Client: The target is a thioredoxin family protein from Bacteroidota.

Target sequence: MNFEIQSDRTISQAFLNLEKTNFWEAATFVQNLDYKRNSDKHNPLIVLQESCGTCSSKHALLKRLIDENEQSNFQFMLGIFLMNGDNAPKIKSVLEHYNLAEIPEAHNYLKWNHQILDFTSRTWRRENFMPYLLKEIEIQPEQITDFKIKYHQNFLQDWLNEHSEISYSVEEIWNIREECIVALSQ

Starting nanobody, numbered sequentially along the chain: EVQLVESGGGTVQPGGSLRLSCEVSGTGITIQSMGWDRQAPGKQRELVATIDSDGKIYYADSVKGRFAISRDKDKNTVYLEMNNLKPEDTAVYYCDVDYGPSGQTFYILSWGQGTQVTVSS

Predicted starting complex, target first:
């Protein structure tokens, strides 16, 4: 899975300027960046410019690096998993305030030859994600904005249709979800 | 990279027992946790049990009290003792490992090829 960074394209050159000469060094560097929302997810360099990122922007950056160096067998994934007070303690109070046991959330990661690669942060744990994973699809790095939001909201609508005890609309759940995201960043 | 070698699957009658084992090998890696998943036909993969480097254990509610996970730290081998097996335990069981390069904490979740467990009369 490791490779030397040899492309003269934009993402590869940015990493070489940071003295990251192979994928493993680049991925480790990105993982160690703060977990924080970026100002513009359409900017492919925003993670490096702001020295932070989320699962989506960090992994989109790494997938672009992979693509520039023409490496095969890597996939960029979008998964939907259930967040709750057990796997995400920081959102417990928000969920309780809104009388929710859990909320479907979107996560981005990589795969290499069927192995999961996750460089989200040093505190990420598989026990907080894998038991709660409901669905996953492969996407491309440019799909972390409009496509990801639409896919997530469509999933929420289907989920709400299956949970008649929940009276919130998709719009209301999305707003609650945003409160949860703020709570995770505290 | 890592290699996972699973063994111990088979066919048993309800109430029977099986012991699964998985040896994990690789150079330049640090193992954070080892575990077992299963997948029954037409169902999603389910995490069954994990044991981390500190010895902390997780069990799915469906197997708690019947299954026991353990590890041999020196051999990087994880075991699953499955007792009082039920037809609903029929699945392909996958060894898993959460690891990273030496000096790094976790980030790579890998699975073995699986071993079939069948519980039928």
């Amino acid at each position: 899975m490791n490779f030397e960074i040899q492309s003269d394209r934009t993402i590869s050159q940015a990493f070489l300027n940071l003295e990251k000469t192979n994928f493993w060094e680049a991925a480790t560097f990105v993982q160690n960046l703060d977990y924080k929302r970026n100002s513009d997810k359409h900017n492919p360099l925003i993670v490096l410019q702001e020295s932070c990122g989320t699962c989506s922007s960090k992994h989109a950056l790494l997938k672009r690096l992979i693509d520039e160096n023409e490496q095969s067998n890597f996939q960029f994934m979008l998964g939907i998993f259930l967040m709750n007070g057990d796997n995400a303690p920081k959102i417990k109070s928000v969920l309780e305030h809104y009388n929710l046991a859990e909320i479907p959330e979107a996560h981005n990661y990589l795969k290499w030859n069927h192995q999961i690669l996750d460089f989200t942060s040093r505190t990420w744990r598989r026990e907080n994600f894998m038991p709660y994973l409901l669905k996953e699809i492969e996407i491309q790095p440019e799909q972390i904005t409009d496509f990801k939001i639409k896919y997530h909201q469509n999933f929420l609508q289907d989920w709400l249709n299956e949970h008649s005890e929940i009276s919130y609309s998709v719009e209301e759940i999305w707003n609650i979800r945003e409160e949860c995201i703020v709570a995770l960043s505290q | 990279e890592v290699q996972l070698v699973e063994s111990g699957g088979g066919t048993v009658q309800p109430g029977g027992s099986l012991r699964l084992s998985c040896e994990v090998s690789g150079t330049g890696i640090t193992i954070q946790s080892m575990g077992w998943d299963r997948q029954a036909p037409g169902k999603q993969r389910e995490l069954v049990a994990t044991i981390d480097s500190d010895g902390k254990i997780y069990y799915a509610d469906s197997v708690k009290g019947r299954f026991a996970i353990s590890r041999d730290k020196d051999k990087n081998t994880v075991y699953l003792e499955m007792n009082n097996l039920k037809p609903e335990d029929t699945a392909v069981y996958y060894c898993d490992v959460d690891y990273g390069p030496s000096g790094q904490t976790f980030y790579i979740l890998s699975w073995g090829q699986g071993t079939q467990v069948t519980v039928s009369s």

Consultant: The structures and outcomes here all come from computer prediction, with nothing measured in an assay.

Client: What does Y107→M in the nanobody's CDR3 do?

Consultant: Predicted affinity is much higher, and this becomes the working design. Methionine keeps the backbone hydrogen bond to the target's D118 but gives up tyrosine's packing against R122. Elsewhere, the binder's T50 gains a hydrogen bond to the target's E127. A flexible side chain may let the loop settle better.

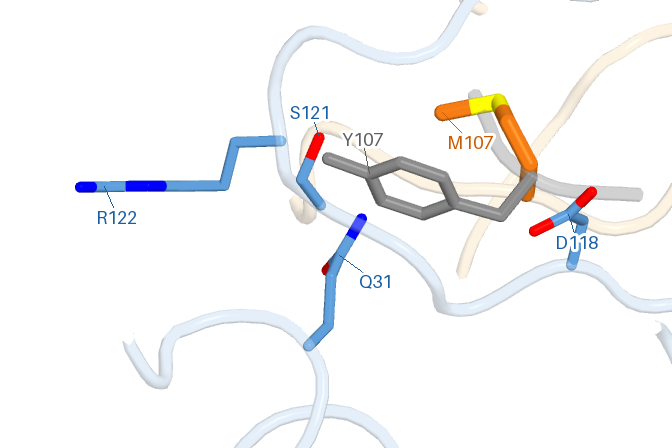
Y107→M near the target's D118 and R122, with the old side chain gray, the new one orange and target residues blue. Only one of the repeated predictions is pictured each time, with dashes for its possible hydrogen bonds; some don't hold up in repeat predictions, and the text doesn't count them.

Client: And F106→V, next door?

Consultant: That variant is a much poorer predicted binder. Phenylalanine lies against the target's Q31 and F119, whereas valine touches W24 and F119, and the binder's T50 loses its contacts. Valine is probably too small to replace the ring.

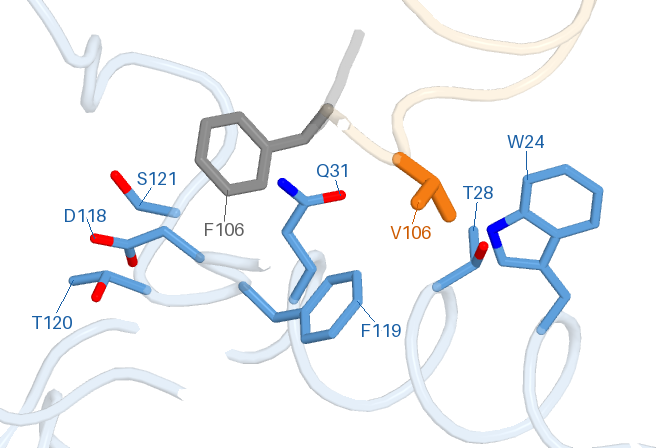
F106→V among the target's W24, Q31 and F119.

Client: How does I108→W in CDR3 fare?

Consultant: It is expected to hurt badly. Isoleucine rests against the target's M1 and W24, while the tryptophan variant cannot be placed reliably on the target. Crowding is plausible, but there are no dependable contacts to confirm it.

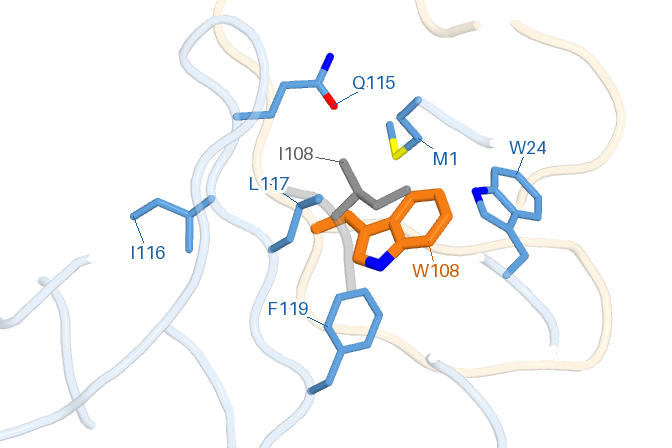
I108→W beside the target's M1, W24 and L117.

Client: What about T50→D in CDR2?

Consultant: Predicted affinity is far lower. Threonine touches the target's R126 and hydrogen-bonds to E127. Aspartate forms a salt bridge with R126 but loses the E127 bond. With opposite charges side by side on the target, a neutral hydroxyl may fit better than an acid.

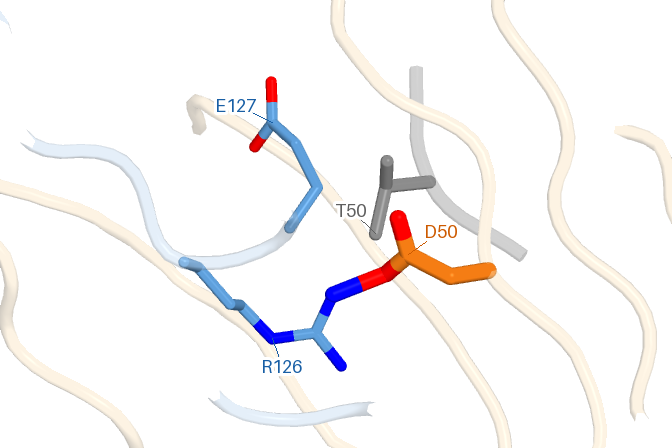
T50→D with the target's R126 and E127.

Client: And S33→E in CDR1?

Consultant: It is expected to reduce affinity sharply. Serine's hydrogen bond to the target's R126 becomes a salt bridge, but the new negative charge sits close to E127, and the binder's T50 loses its hold on that residue. Repulsion likely outweighs the added attraction.

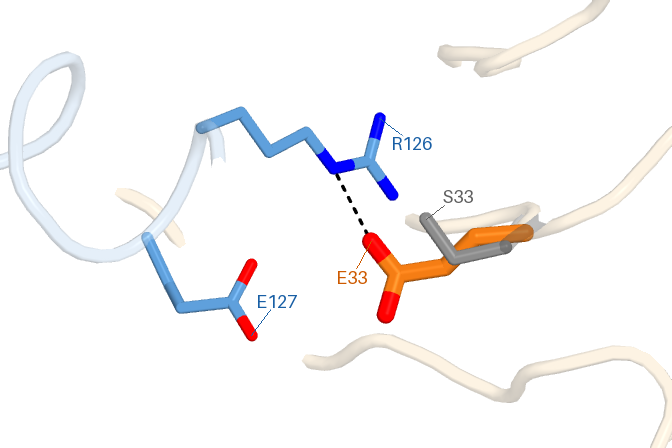
S33→E facing the target's R126 and E127.

Client: What happens with L109→V in CDR3?

Consultant: This is a better predicted binder and becomes the working design. Valine retains leucine's backbone hydrogen bond to the target's I116 and its packing on I116 and M130, though it drops the R126 contact here. The binder's T105 gains hydrogen bonds to the target's Q31, and M107 reaches the target's W124. Valine favors an extended backbone, which may suit this pairing with a target strand.

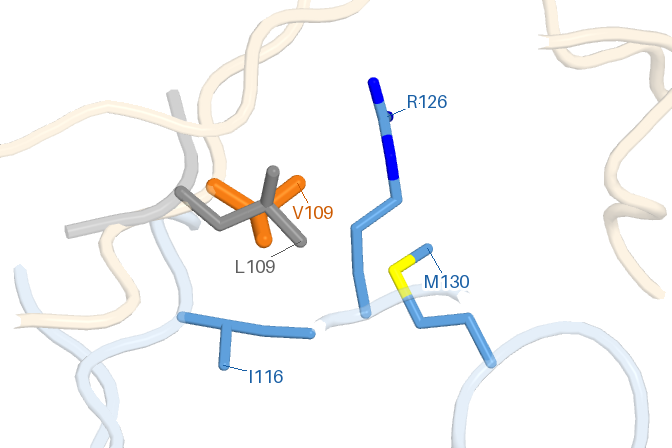
L109→V against the target's I116, R126 and M130.

Client: How about D96→E + Y99→T, both in CDR3?

Consultant: Together they are expected to hurt considerably. Glutamate preserves aspartate's salt bridge to the target's R126, but threonine loses tyrosine's hydrogen bond to Q115 and finds no stable partner. The binder's T105 and M107 also lose contacts. Neither mutation can be blamed individually.

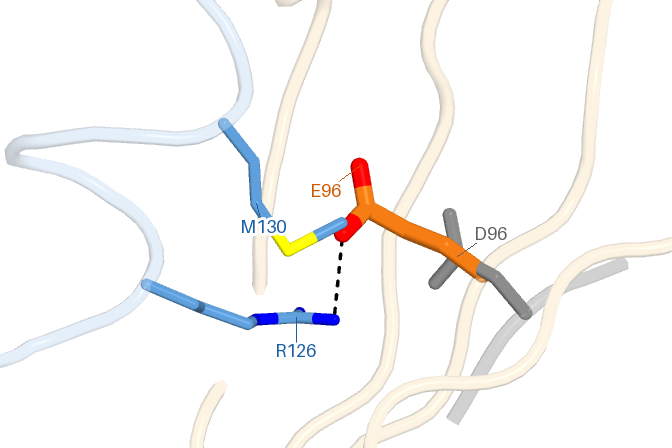
D96→E near the target's R126 and M130.

Client: And D96→W by itself?

Consultant: Predicted affinity is about the same, and the working design keeps D96. Tryptophan lies against the target's R126 in place of the salt bridge. The binder's S33 loses its bonds to that arginine, while the framework's D37 forms a new salt bridge with it, which may compensate.

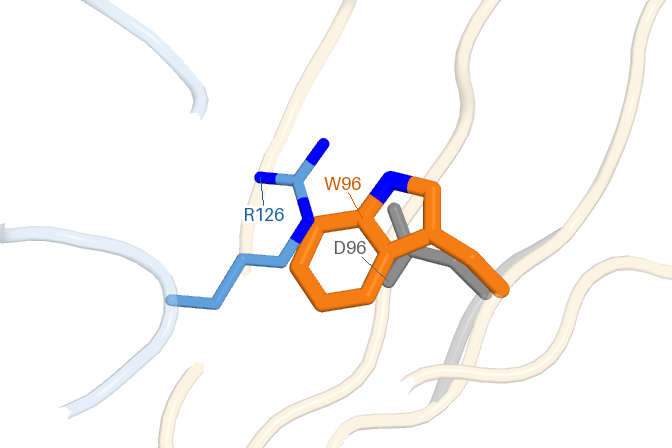
D96→W alongside the target's R126.

Client: What does F106→Y do?

Consultant: It is expected to reduce affinity greatly. In the working design, phenylalanine nestles among the target's W24, A27, T28 and F119, and its backbone bonds to R125. Tyrosine adds a hydrogen bond to T28 but loses A27 and R125, and the binder's D98 loses its salt bridge to R125. The hydroxyl may shift the ring out of a snug site.

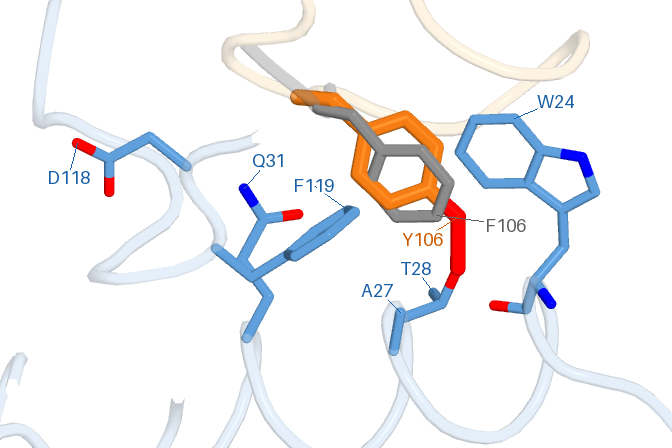
F106→Y among the target's W24, A27, T28 and F119.

Client: And Y99→W + Q104→R in CDR3?

Consultant: Predicted affinity is higher, so both join the working design. Tryptophan trades tyrosine's hydrogen bond to the target's Q115 for packing on M1. Arginine keeps glutamine's hydrogen bond to T28 and also lies against W24, a common pairing of arginine with an aromatic ring. The added packing may explain the gain, but the credit belongs to the pair.

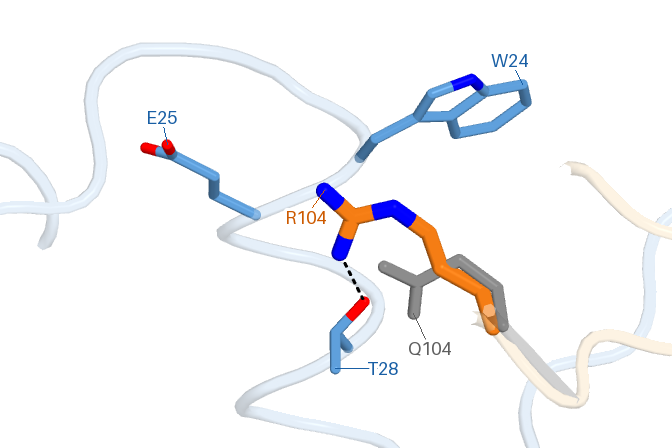
Q104→R near the target's W24, E25 and T28.

Client: What about S33→A + F106→I?

Consultant: The variant is a far poorer predicted binder, with no trustworthy placement on the target. Alanine removes the hydroxyl that bonds to the target's R126 and E127, and isoleucine removes the ring beside W24 and F119. Either loss could be responsible.

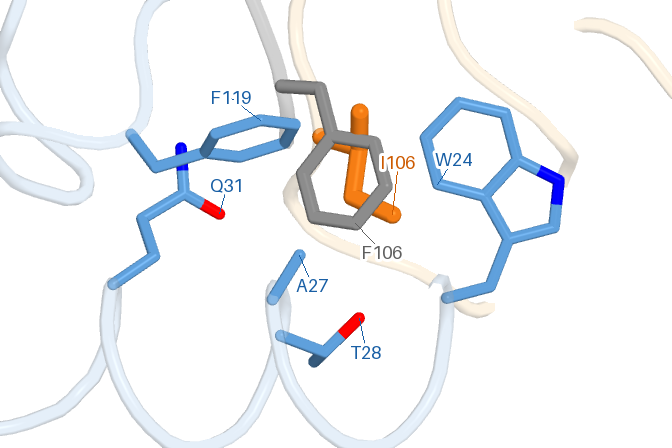
F106→I with the target's W24, A27, T28 and F119.

Client: How does S33→K + T50→Q come out?

Consultant: Predicted affinity is much lower. Lysine replaces serine's hydrogen bonds to the target's R126 and E127 with a salt bridge to E127. Position 50 only grazes those residues before and after. The binder's Q32, D98 and T105 all lose contact with the target's R125, so the longer side chains may disturb that loop.

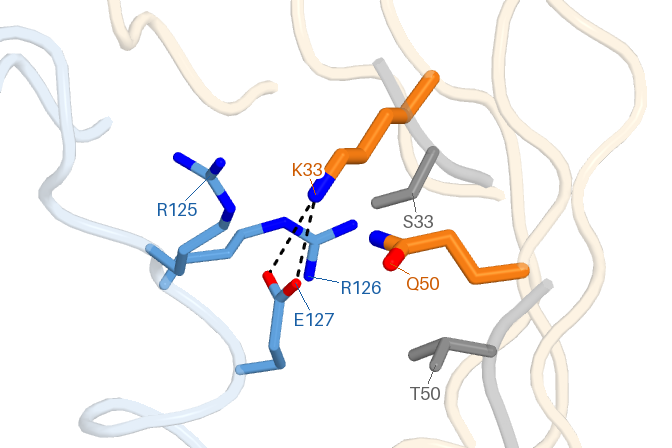
S33→K + T50→Q beside the target's R125, R126 and E127.

Client: And V109→Y?

Consultant: It is expected to hurt a great deal. Both residues touch the target's I116, R126 and M130 in this setting and make the same backbone bond. The losses are elsewhere: the binder's S33 lets go of E127, T105 of R125, and W111 of M130. Since valine also outperforms leucine, bulk here probably displaces neighboring contacts.

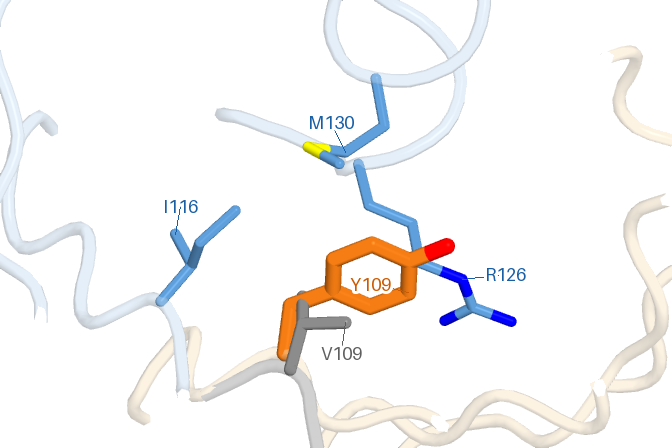
V109→Y against the target's I116, R126 and M130.

Client: What about M107→F + S110→L in CDR3?

Consultant: The pair is expected to reduce affinity substantially. Phenylalanine keeps methionine's contacts with the target's D118, W124, R125 and R126, and adds I116 and M130. Leucine still touches Q115 but cannot make serine's hydrogen bond, and the binder's V109 loses its packing on I116. Crowding or the missing bond could each outweigh the added contacts.

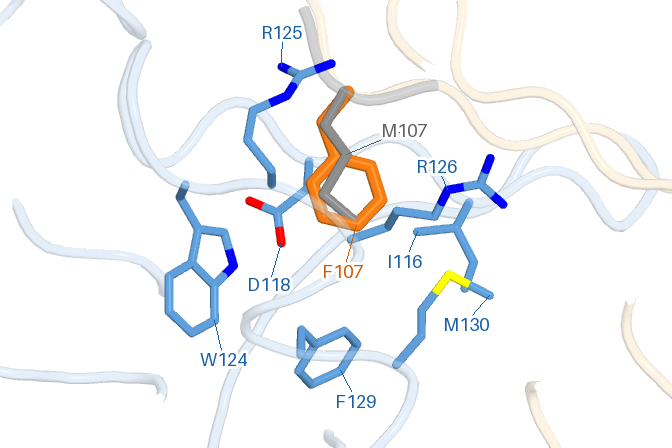
M107→F among the target's I116, D118, W124, R126 and M130.

Client: And M107→Y, restoring the starting residue?

Consultant: That gives a poorer predicted binder. Tyrosine keeps the backbone bond to the target's D118 and the W124 contact, and engages R122, but gives up methionine's packing on D118, R125 and R126. The binder's D98 also loses its salt bridge to R125. Methionine seems better able to follow this surface.

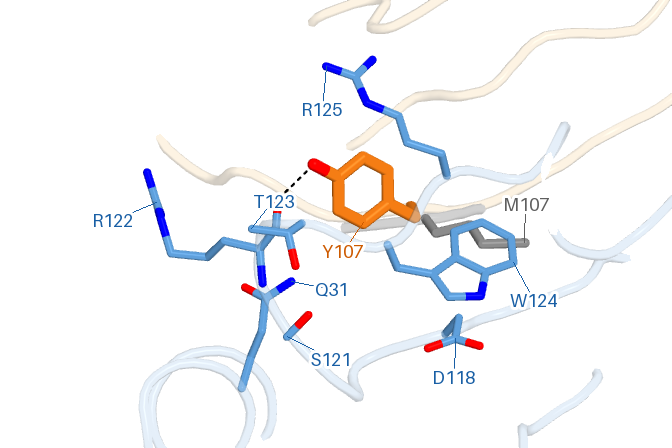
M107→Y near the target's D118, R122, W124 and R125.

Client: What does T105→Y in CDR3 do?

Consultant: Predicted affinity is essentially unchanged, and T105 stays. Both residues touch the target's R122 and bond to Q31 through the backbone. Tyrosine loses the backbone bond to R125, while the binder's I108 gains contact with the target's L117. This position appears to have room for a larger side chain.

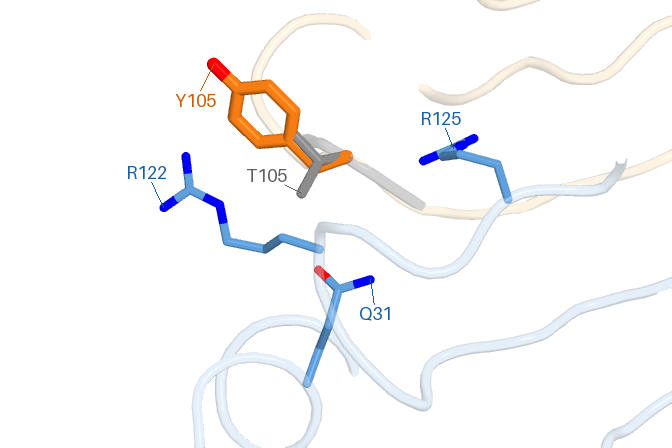
T105→Y with the target's Q31, R122 and R125.

Client: How about S33→G + S110→P?

Consultant: They are expected to hurt severely, and no reliable complex emerges. The hydroxyls that bond to the target's R126, E127 and Q115 are gone, and proline may also distort the backbone beside the strand pairing. The effects cannot be separated.

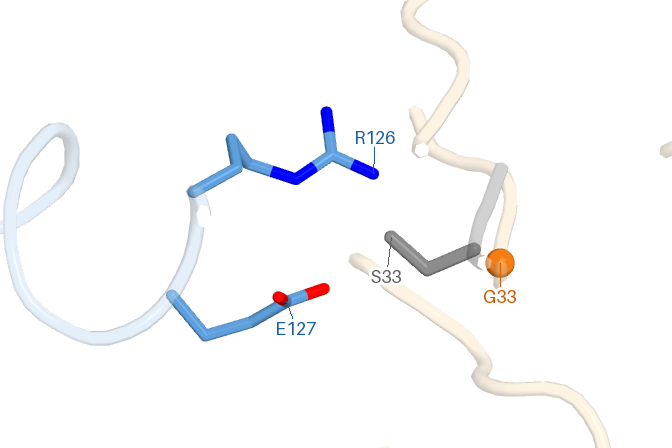
S33→G near the target's R126 and E127, with the variant overlaid on the working design's pose.

Client: And D96→G + F106→Y?

Consultant: Predicted affinity is far lower, and the binding position is uncertain. Glycine removes the salt bridge to the target's R126, and tyrosine alters the ring that sits by W24 and F119. F106→Y alone is already costly in an earlier working design, so glycine's share is unknown.

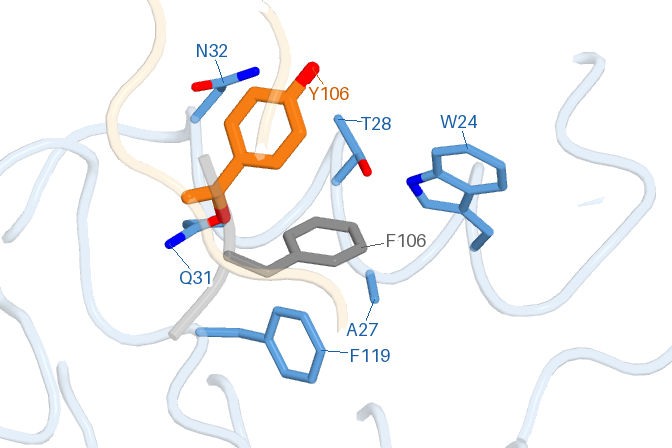
F106→Y beside the target's W24, A27, T28 and F119.

Client: Which design is best overall?

Consultant: The one carrying Y99→W + Q104→R + Y107→M + L109→V. It is a much better predicted binder than the start, with a confidently modelled interface.

Its sequence: EVQLVESGGGTVQPGGSLRLSCEVSGTGITIQSMGWDRQAPGKQRELVATIDSDGKIYYADSVKGRFAISRDKDKNTVYLEMNNLKPEDTAVYYCDVDWGPSGRTFMIVSWGQGTQVTVSS

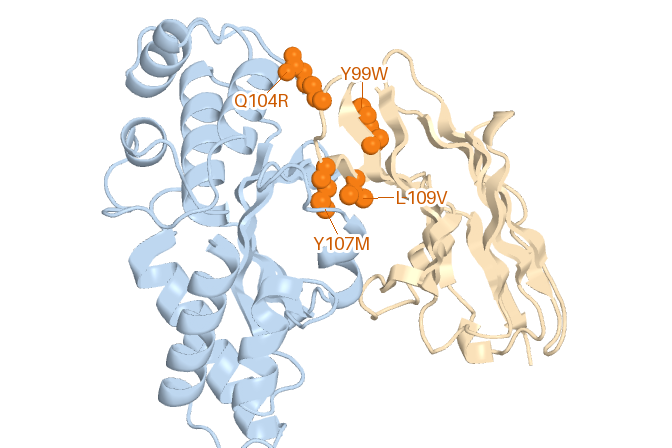
The whole final complex, with the target pale blue, the binder pale orange and side chains that differ from the start as orange spheres.

Client: So what does this target want from a binder?

Consultant: The predictions favor a CDR3 whose backbone pairs with the target's I116 and D118, carrying a compact valine at 109 and a flexible methionine at 107. They favor phenylalanine at 106 and isoleucine at 108 against the target's W24 region. The binder's W99 and R104, supported only as a pair, extend that packing, while S110 bonds to the target's Q115 and the framework's W111 covers I116 and M130.

Facing the target's R126 and E127, small neutral hydroxyls are favored at binder positions 33 and 50. The binder's D98 and D96 form salt bridges with R125 and R126 respectively, although 96 also tolerates tryptophan, as 105 does tyrosine.

The predictions argue against acids at 33 or 50, valine or tyrosine at 106, and large rings at 107 to 109. An added salt bridge or extra packing is not expected to help when it costs the contacts around it.